Antibody Fv variants against a histidine kinase

The surface of the histidine kinase covered by this antibody Fv ran from a helical face, rich in acidic side chains, across a hydrophobic patch to neighbouring strands and loops. All structures and outcomes described here were predicted by computation, and none was tested experimentally.

Target sequence: MNTNKKNIDLSVICDDHWDVVFDHLRLGFWELSIATGILRSTRSFKENFGYPPDGVLNYESVLGLILPEDLDHVQDEIELTVTREKNSYDVLYRIRRPDGKIRWIKADGILSQQDGESLKLIGTTLDVTDLKPS

Starting Fv: VH: QVQLVQSGAEVKKPGASVKVSCKGSGYNVKMYFIHWVRQAPGQRLEWIGEIRVRDGVTKYNQKFKGRVTLTVDISASTAYMELSSLRSEDTAVYYCARARIFVRSNFDIWGQGTLVTVSS VL: DVVMTQSPLSLPVTPGEPASISCRSSQSLVTENGETRVNWYLQKPGQSPQLLIYGVPYRASGVPDRFSGSGSGTDFTLKISRVEAEDVGVYYCMQGTYYPYTFGQGTKVEIK

A model of the two together, with the target as the first chain:
């Protein structure tokens, strides 16, 4: 049994194609180091925020894109998850992309700590603007 | 309402110590750093140090060479700054300010300031 | 320590006019992950400082859009597109990239 495939074994379904599926869905992945605050993210994550897929998008830059009215709520929810006051991070918020367009972002995340590694918040983002009734 | 309320003004002699308090209210104090910043008359703001409220981890400006101690009492939602071996150059208004854990240099709410006067 | 140098140190303005404040650091403030932690604070007369701008261009909550920040590397600018009477006070830049955090000298903005 491969210990790196604990909850979901994607190899059962489709070897070597998961990045294609996730990119088709425009599903972004991210991780936030609790110790350093360094944000790492996938190409689709950056595209959800209107950045080039090979660009740099750090935590402060993401905060700067979030509409001011949503900003405290998003940060509060991250911190409640980090302190284990909530089991998971689950928010919907608005951003202003660099091109000026307003988009709705659905973000989900959980605390994760693998053997020998520091604590991280890991999760997904999806631009759900076209799914929202106006 | 989110606020930081500091203890009152102090007058001290050279060589004494001072302990300034900073009580937070209206927010979850464990989610923040408390920073201390001072402003001598006519001078720029000067960062003294920070404390992570949740666990008391500190970082100090080396200029103060172990004369400063930052502490926190979580149950009282209060941070403290103690400055020892006071000199006349330490006369200043001392501020506390908070910052979120992941944006630790963004001082978004400040206390009202505490004037500390060191004179012989 | 990183030295932050502001200019001008005094800036008299007429209401409705633009204002621009420069801040220069003694070394590059860009980290390897692309972060630049330069903030601007306003200290109105008799008040504590308040955060205006963080991370170079980002406005803090509740800050009007007439305030904008820009810059990179060692050169940073705060602009006020149309100064209002409530904008008087001392403006400070700060770097939060390297310990110890350091402030500029301040720029006193006053009417007339």
């Amino acid at each position: 049994m491969n210990t790196n495939k604990k909850n979901i074994d994607l190899s059962v379904i489709c070897d070597d194609h998961w990045d294609v599926v996730f990119d088709h869905l425009r599903l972004g992945f991210w991780e936030l180091s609790i110790a350093t605050g360094i944000l790492r993210s996938t190409r689709s994550f950056k595209e959800n925020f209107g950045y080039p897929p090979d660009g740099v998008l750090n935590y402060e830059s993401v905060l700067g894109l979030i509409l001011p009215e949503d900003l405290d709520h998003v940060q509060d929810e991250i911190e409640l998850t980090v302190t284990r006051e909530k089991n998971s991070y689950d928010v919907l918020y608005r951003i202003r992309r660099p091109d000026g367009k307003i988009r709705w972002i659905k973000a989900d995340g959980i605390l994760s700590q693998q053997d020998g590694e520091s604590l991280k918040l890991i999760g997904t983002t999806l631009d759900v603007t076209d799914l929202k009734p106006s | 309402q989110v606020q930081l309320v500091q203890s009152g003004a102090e007058v001290k002699k050279p060589g004494a110590s001072v302990k300034v308090s900073c009580k937070g209210s209206g927010y979850n104090v464990k989610m923040y750093f408390i920073h201390w910043v001072r402003q001598a008359p006519g001078q720029r703001l000067e960062w003294i140090g920070e404390i992570r409220v949740r666990d008391g981890v500190t970082k100090y400006n080396q200029k103060f060479k172990g004369r400063v101690t930052l502490t926190v009492d979580i149950s009282a939602s209060t941070a403290y700054m103690e400055l020892s071996s006071l000199r006349s150059e330490d006369t200043a208004v001392y501020y506390c300010a908070r910052a979120r854990i992941f944006v630790r240099s963004n001082f978004d709410i400040w206390g009202q300031g505490t004037l500390v006067t060191v004179s012989s | 320590d990183v030295v932050m140098t502001q200019s001008p140190l005094s800036l008299p303005v007429t209401p409705g006019e633009p204002a621009s404040i420069s801040c220069r650091s003694s070394q590059s403030l860009v980290t390897e992950n692309g972060e630049t932690r330069v903030n601007w604070y306003l200290q109105k007369p008799g008040q504590s400082p308040q955060l205006l701008i963080y991370g170079v261009p980002y406005r803090a909550s509740g800050v009007p859009d007439r305030f904008s920040g820009s810059g990179s590397g060692t050169d940073f600018t705060l602009k006020i597109s149309r100064v209002e009477a409530e904008d008087v006070g001392v403006y400070y830049c700060m770097q939060g990239t390297y310990y110890p955090y350091t402030f500029g000298q301040g720029t006193k903005v006053e009417i007339k």

Binder residues are marked HC (heavy chain) or LC (light chain), and unmarked residues belong to the target. Numbering is sequential along each chain and follows no antibody scheme. Each candidate was made from, and compared with, the parent sequence, meaning the best design at that point.

The first candidate, LC N33D, changed a CDR-L1 asparagine that grazed Ile38, Val56 and Asn58. With this substitution, the binder was predicted to bind less tightly. The complex could not be modelled reliably, so no contacts explained why the added charge was unfavourable in this sequence.

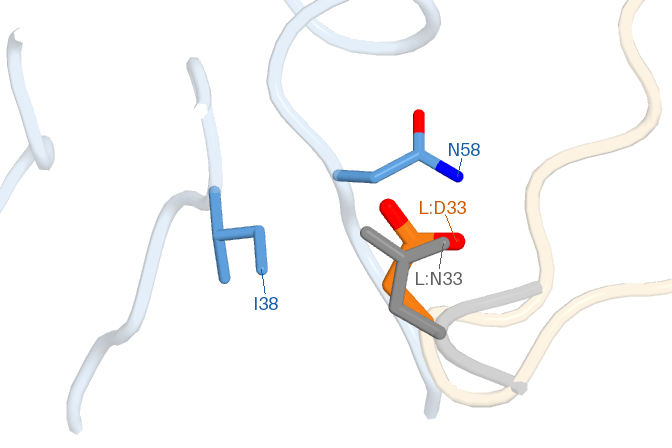
LC N33D is shown near Ile38 and Asn58, with the old side chain gray, the new one orange and target residues blue. Dashes in these pictures mark polar contacts in a single prediction; some don't hold up in repeat predictions, and the text doesn't count them.

HC M31K replaced a CDR-H1 methionine lying against Glu79 and Thr83. With lysine present, the binder's hold was expected to loosen, and its placement became uncertain. Despite the nearby acid, a charged tip may have been a poor exchange for nonpolar packing.

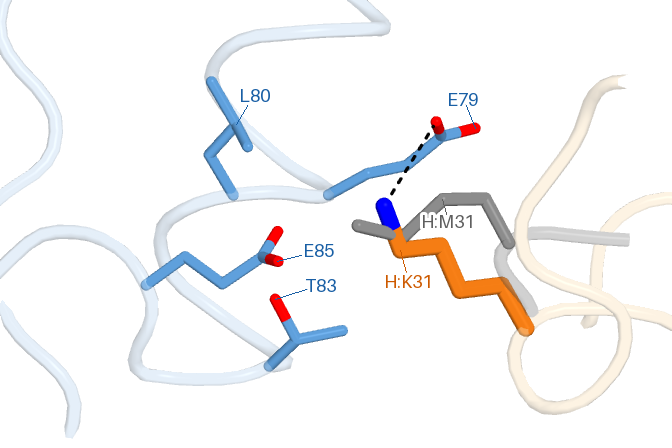
HC M31K is shown with Glu79, Leu80, Thr83 and Glu85.

HC M31L + HC R100P changed the same methionine along with a CDR-H3 arginine that formed salt bridges to Asp72, Asp76 and Glu79 and leaned on Gln75. In the prediction, this variant looked like a worse binder than the parent sequence, with no dependable bound structure. Proline cannot form salt bridges and may have distorted the loop, although the effects of the two substitutions were not separated.

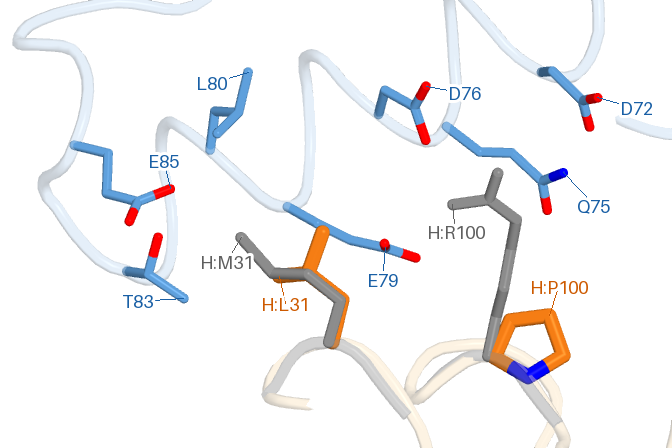
HC M31L + HC R100P is laid onto the parent pose near Asp72, Asp76, Glu79 and Thr83.

HC R100N altered only the salt-bridging arginine. The predicted outcome was a loss of affinity. No clear binding mode emerged, but a short, neutral amide probably lacked the reach and charge to engage the acidic helix.

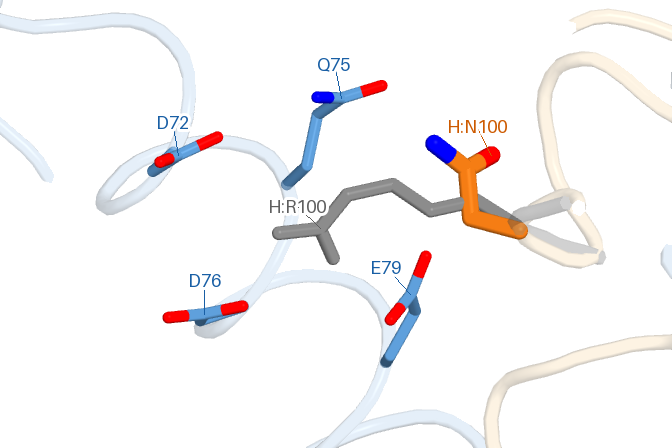
HC R100N is laid onto the parent pose beside Asp72, Gln75, Asp76 and Glu79.

HC F102W enlarged a CDR-H3 ring that sat among Leu32, Ile34, Gly37 and Tyr59. Its computed binding was weaker than that of the parent sequence. The variant could not be placed with confidence, and the indole may have been too bulky for this hydrophobic patch.

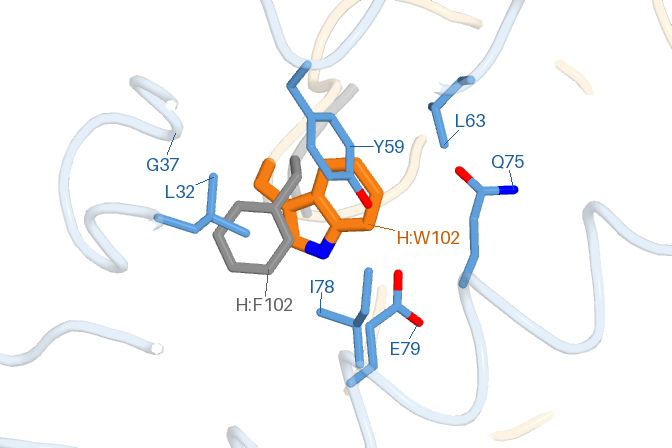
HC F102W is overlaid on the parent pose with Leu32, Gly37, Tyr59 and Ile78.

HC F102Y added a hydroxyl to the same ring, beside Leu32 and Ile34. Predicted affinity decreased, again without a trustworthy structure. Burying a polar group among nonpolar side chains was a plausible cost, and phenylalanine stayed.

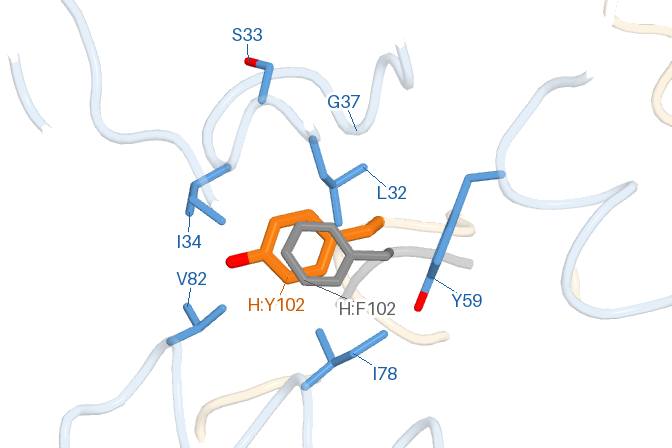
HC F102Y is shown among Leu32, Ile34, Tyr59, Ile78 and Val82.

LC R37L replaced a CDR-L1 arginine in marginal contact with Glu60. With leucine, the modelled binder appeared to bind less tightly, and its position was unresolved. The arginine may have supplied electrostatic attraction to Glu60, which does not require close packing.

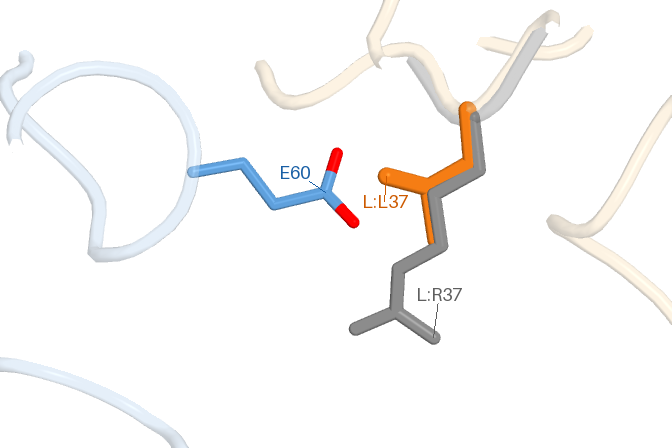
LC R37L is laid onto the parent pose next to Glu60.

HC V103Y changed a CDR-H3 valine resting on Tyr59 and Glu60. With tyrosine in place, the hold on the target was predicted to loosen. There was no reliable complex to inspect, but the large ring probably crowded a helix surface that accommodated valine.

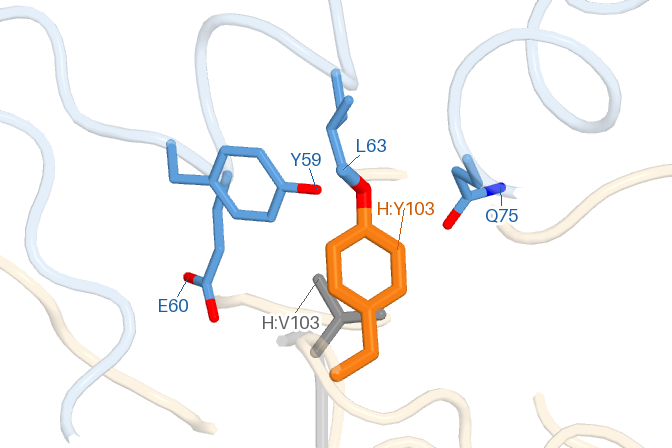
HC V103Y is shown with Tyr59, Glu60, Leu63 and Gln75.

HC M31V + HC R100E shortened the residue against Glu79 and Thr83 and reversed the charge facing Asp72, Asp76 and Glu79. By prediction, this variant looked like neither a better nor a worse binder than the parent sequence. It adopted a different pose, however, with HC Val31 against Leu63 and HC Glu100 just reaching Thr36 and Gly37. Repulsion from the acidic helix may have driven the move, so the tie did not show that glutamate suited the original site. Neither substitution was kept.

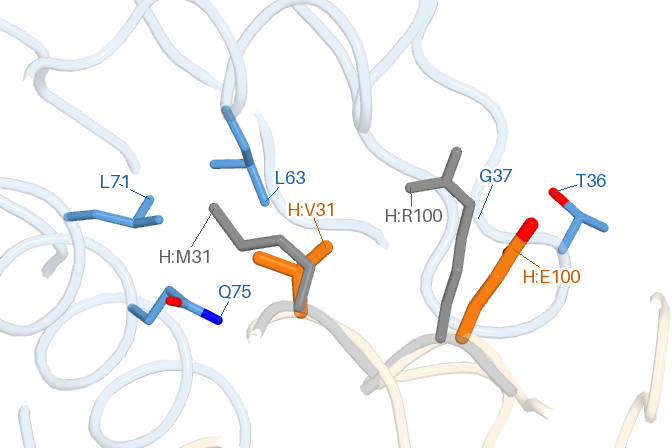
HC M31V + HC R100E is shown near Thr36, Gly37 and Leu63, with the old binder laid onto the new pose.

HC V53P changed a CDR-H2 valine that had no persistent contact with the target. The predicted outcome was a loss of affinity, with no well-defined complex. Contacts did not explain this, though proline may have altered the shape of the loop. The starting Fv remained the parent sequence.

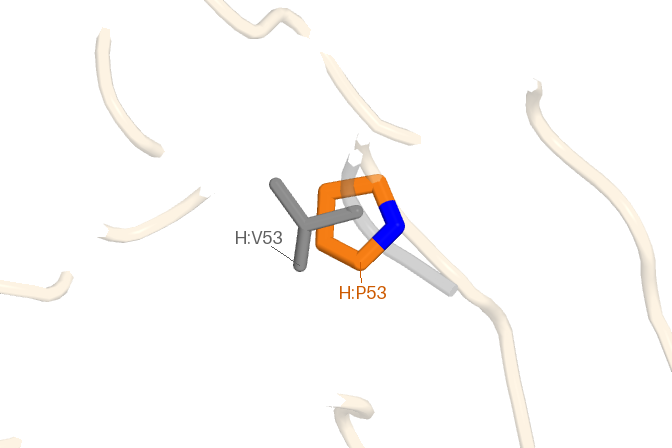
HC V53P is laid onto the parent pose, with no target residue close enough to draw.

HC R54Y replaced the adjacent CDR-H2 arginine, which only brushed Val82. Computed binding was far stronger than that of the parent sequence. The tyrosine lay against Val82 and Thr83, where a flat ring probably covered the methyl groups better than a flexible, charged chain had. Elsewhere, HC Ile101 and HC Phe102 gained contact with Glu79, HC Met31 traded Thr83 for Asp76, and HC Val103 drew away from Tyr59 and Glu60. This candidate became the parent sequence.

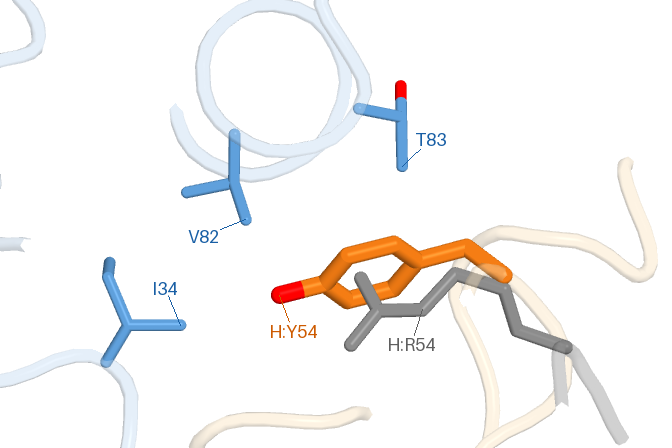
HC R54Y is shown with Ile34, Val82 and Thr83.

HC R52S shortened a CDR-H2 arginine that hydrogen-bonded to the backbone of Ile34. Predicted affinity decreased. Serine made no lasting contact, probably because it could not span the gap. HC Met31 and HC Val103 returned to their earlier partners, while HC Arg100 and HC Phe102 lost packing against Glu79. HC Arg52 was retained.

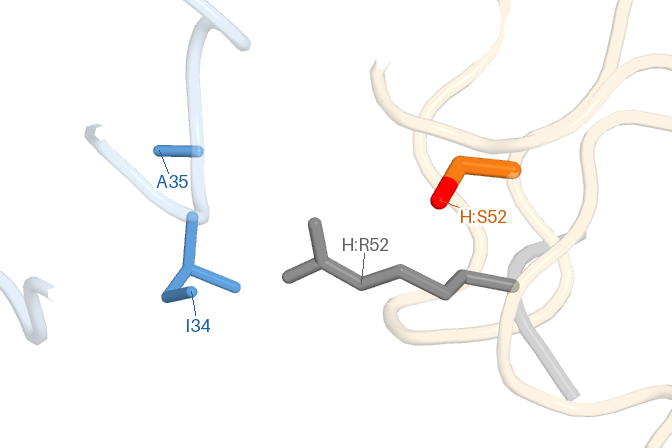
HC R52S is shown beside Ile34 and Ala35.

HC M31L, this time alone, replaced a methionine that by then touched Asp76, Glu79 and Leu80. With leucine, the binder was predicted to bind more tightly. Its partners were unchanged, so the local contacts did not explain the gain, though a less flexible hydrophobic chain may have settled more readily on the helix. HC Lys30 gained a salt bridge to Glu85, HC Phe102 reached Leu121 and HC Val103 regained Tyr59, while LC Asn33 lost a backbone hydrogen bond to Asn58. The substitution was carried forward.

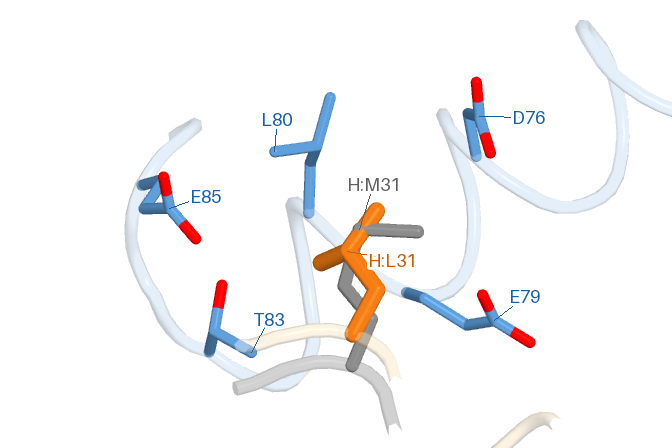
HC M31L is shown with Asp76, Glu79, Leu80, Thr83 and Glu85.

LC G55N added a side chain to a CDR-L2 position that skimmed Glu60. With asparagine present, the binder's hold was expected to loosen. The new residue touched Glu60 and hydrogen-bonded to it, but LC Glu35 came close to that same acid, HC Val103 lost Tyr59 and Glu60, and the HC Lys30 salt bridge disappeared. Repulsion and lost contacts probably outweighed the new bond, and glycine stayed.

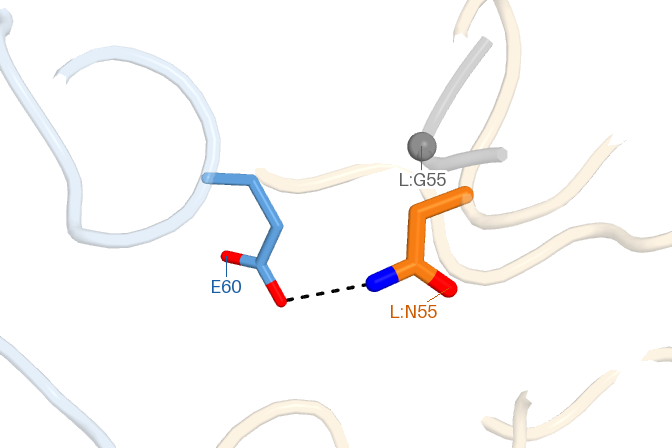
LC G55N is shown next to Glu60.

LC Y58V replaced a CDR-L2 tyrosine spread over Glu60, Ser61 and Gly64. The modelled variant looked like neither a better nor a worse binder than the parent sequence. Valine kept Glu60 and Gly64 but not Ser61. LC Arg37 gained a salt bridge to Glu60 as HC Val103 and HC Asn106 let go of it, HC Arg104 met Thr36, and LC Glu35 shifted from Asn58 to Ile38. These exchanges may have balanced out, and the parent sequence was unchanged.

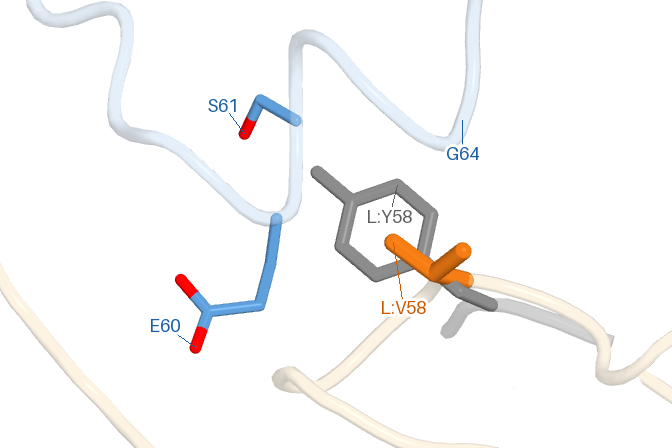
LC Y58V is shown with Glu60, Ser61 and Gly64.

LC N33D + LC E35S changed CDR-L1 residues that touched Ile38 and Asn58, respectively. The predicted outcome was a gain of affinity. LC Asp33 lay against Ile38 and Asn58, hydrogen-bonded to the backbone of Leu39 and made a backbone hydrogen bond to Asn58, while LC Ser35 stayed against Asn58. LC Glu32 gained contact with Ile38 and a salt bridge to Arg40, although HC Phe102 lost Glu79 and HC Asn106 lost its bond to Glu60. Since LC N33D alone had fared worse, removing a neighbouring acid may have let the loop accommodate aspartate. The heavy chain had also changed since then, however, and LC E35S was never tried alone, so neither substitution could take the credit. Both were kept.

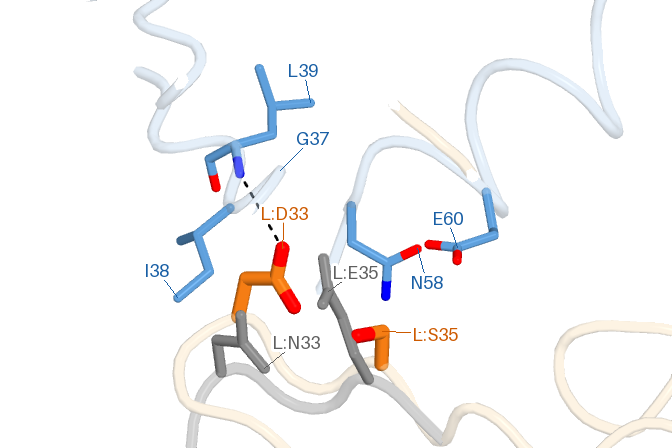
LC N33D + LC E35S is shown with Gly37, Ile38, Leu39, Asn58 and Glu60.

The best design overall carried HC M31L + HC R54Y + LC N33D + LC E35S. It was predicted to bind far better than the starting Fv, and its interface was modelled with confidence.

Final Fv: VH: QVQLVQSGAEVKKPGASVKVSCKGSGYNVKLYFIHWVRQAPGQRLEWIGEIRVYDGVTKYNQKFKGRVTLTVDISASTAYMELSSLRSEDTAVYYCARARIFVRSNFDIWGQGTLVTVSS VL: DVVMTQSPLSLPVTPGEPASISCRSSQSLVTEDGSTRVNWYLQKPGQSPQLLIYGVPYRASGVPDRFSGSGSGTDFTLKISRVEAEDVGVYYCMQGTYYPYTFGQGTKVEIK

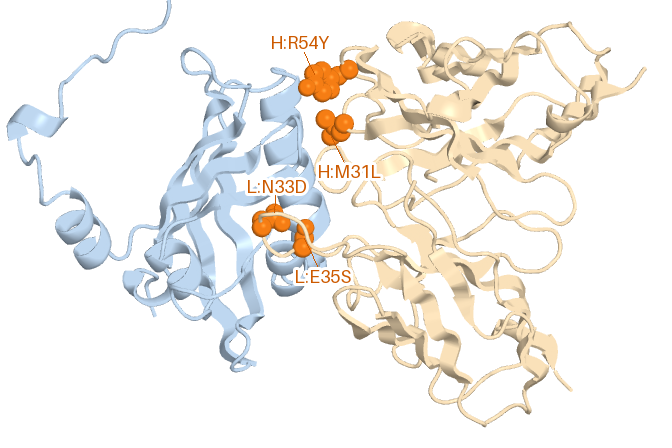
The whole final complex is shown with the target pale blue, the binder pale orange and the side chains that differ from the start as orange spheres.

Taken together, the predictions favoured an interface centred on CDR-H3, with HC Arg100 facing Asp72, Asp76 and Glu79, HC Phe102 in the hydrophobic patch around Leu32, Ile34 and Tyr59, and a compact HC Val103 beside it. Around this core they favoured leucine at HC 31, tyrosine at HC 54 over Val82 and Thr83, and the long reach of arginine at HC 52 and LC 37. Along the Ile38 to Arg40 strand and at Asn58, they favoured LC Asp33 together with LC Ser35, while LC 58 accepted tyrosine or valine. They disfavoured lysine at HC 31, a neutral replacement at HC 100, larger or more polar rings at HC 102, a bulky ring at HC 103, proline at HC 53, and asparagine in place of LC Gly55 beside Glu60.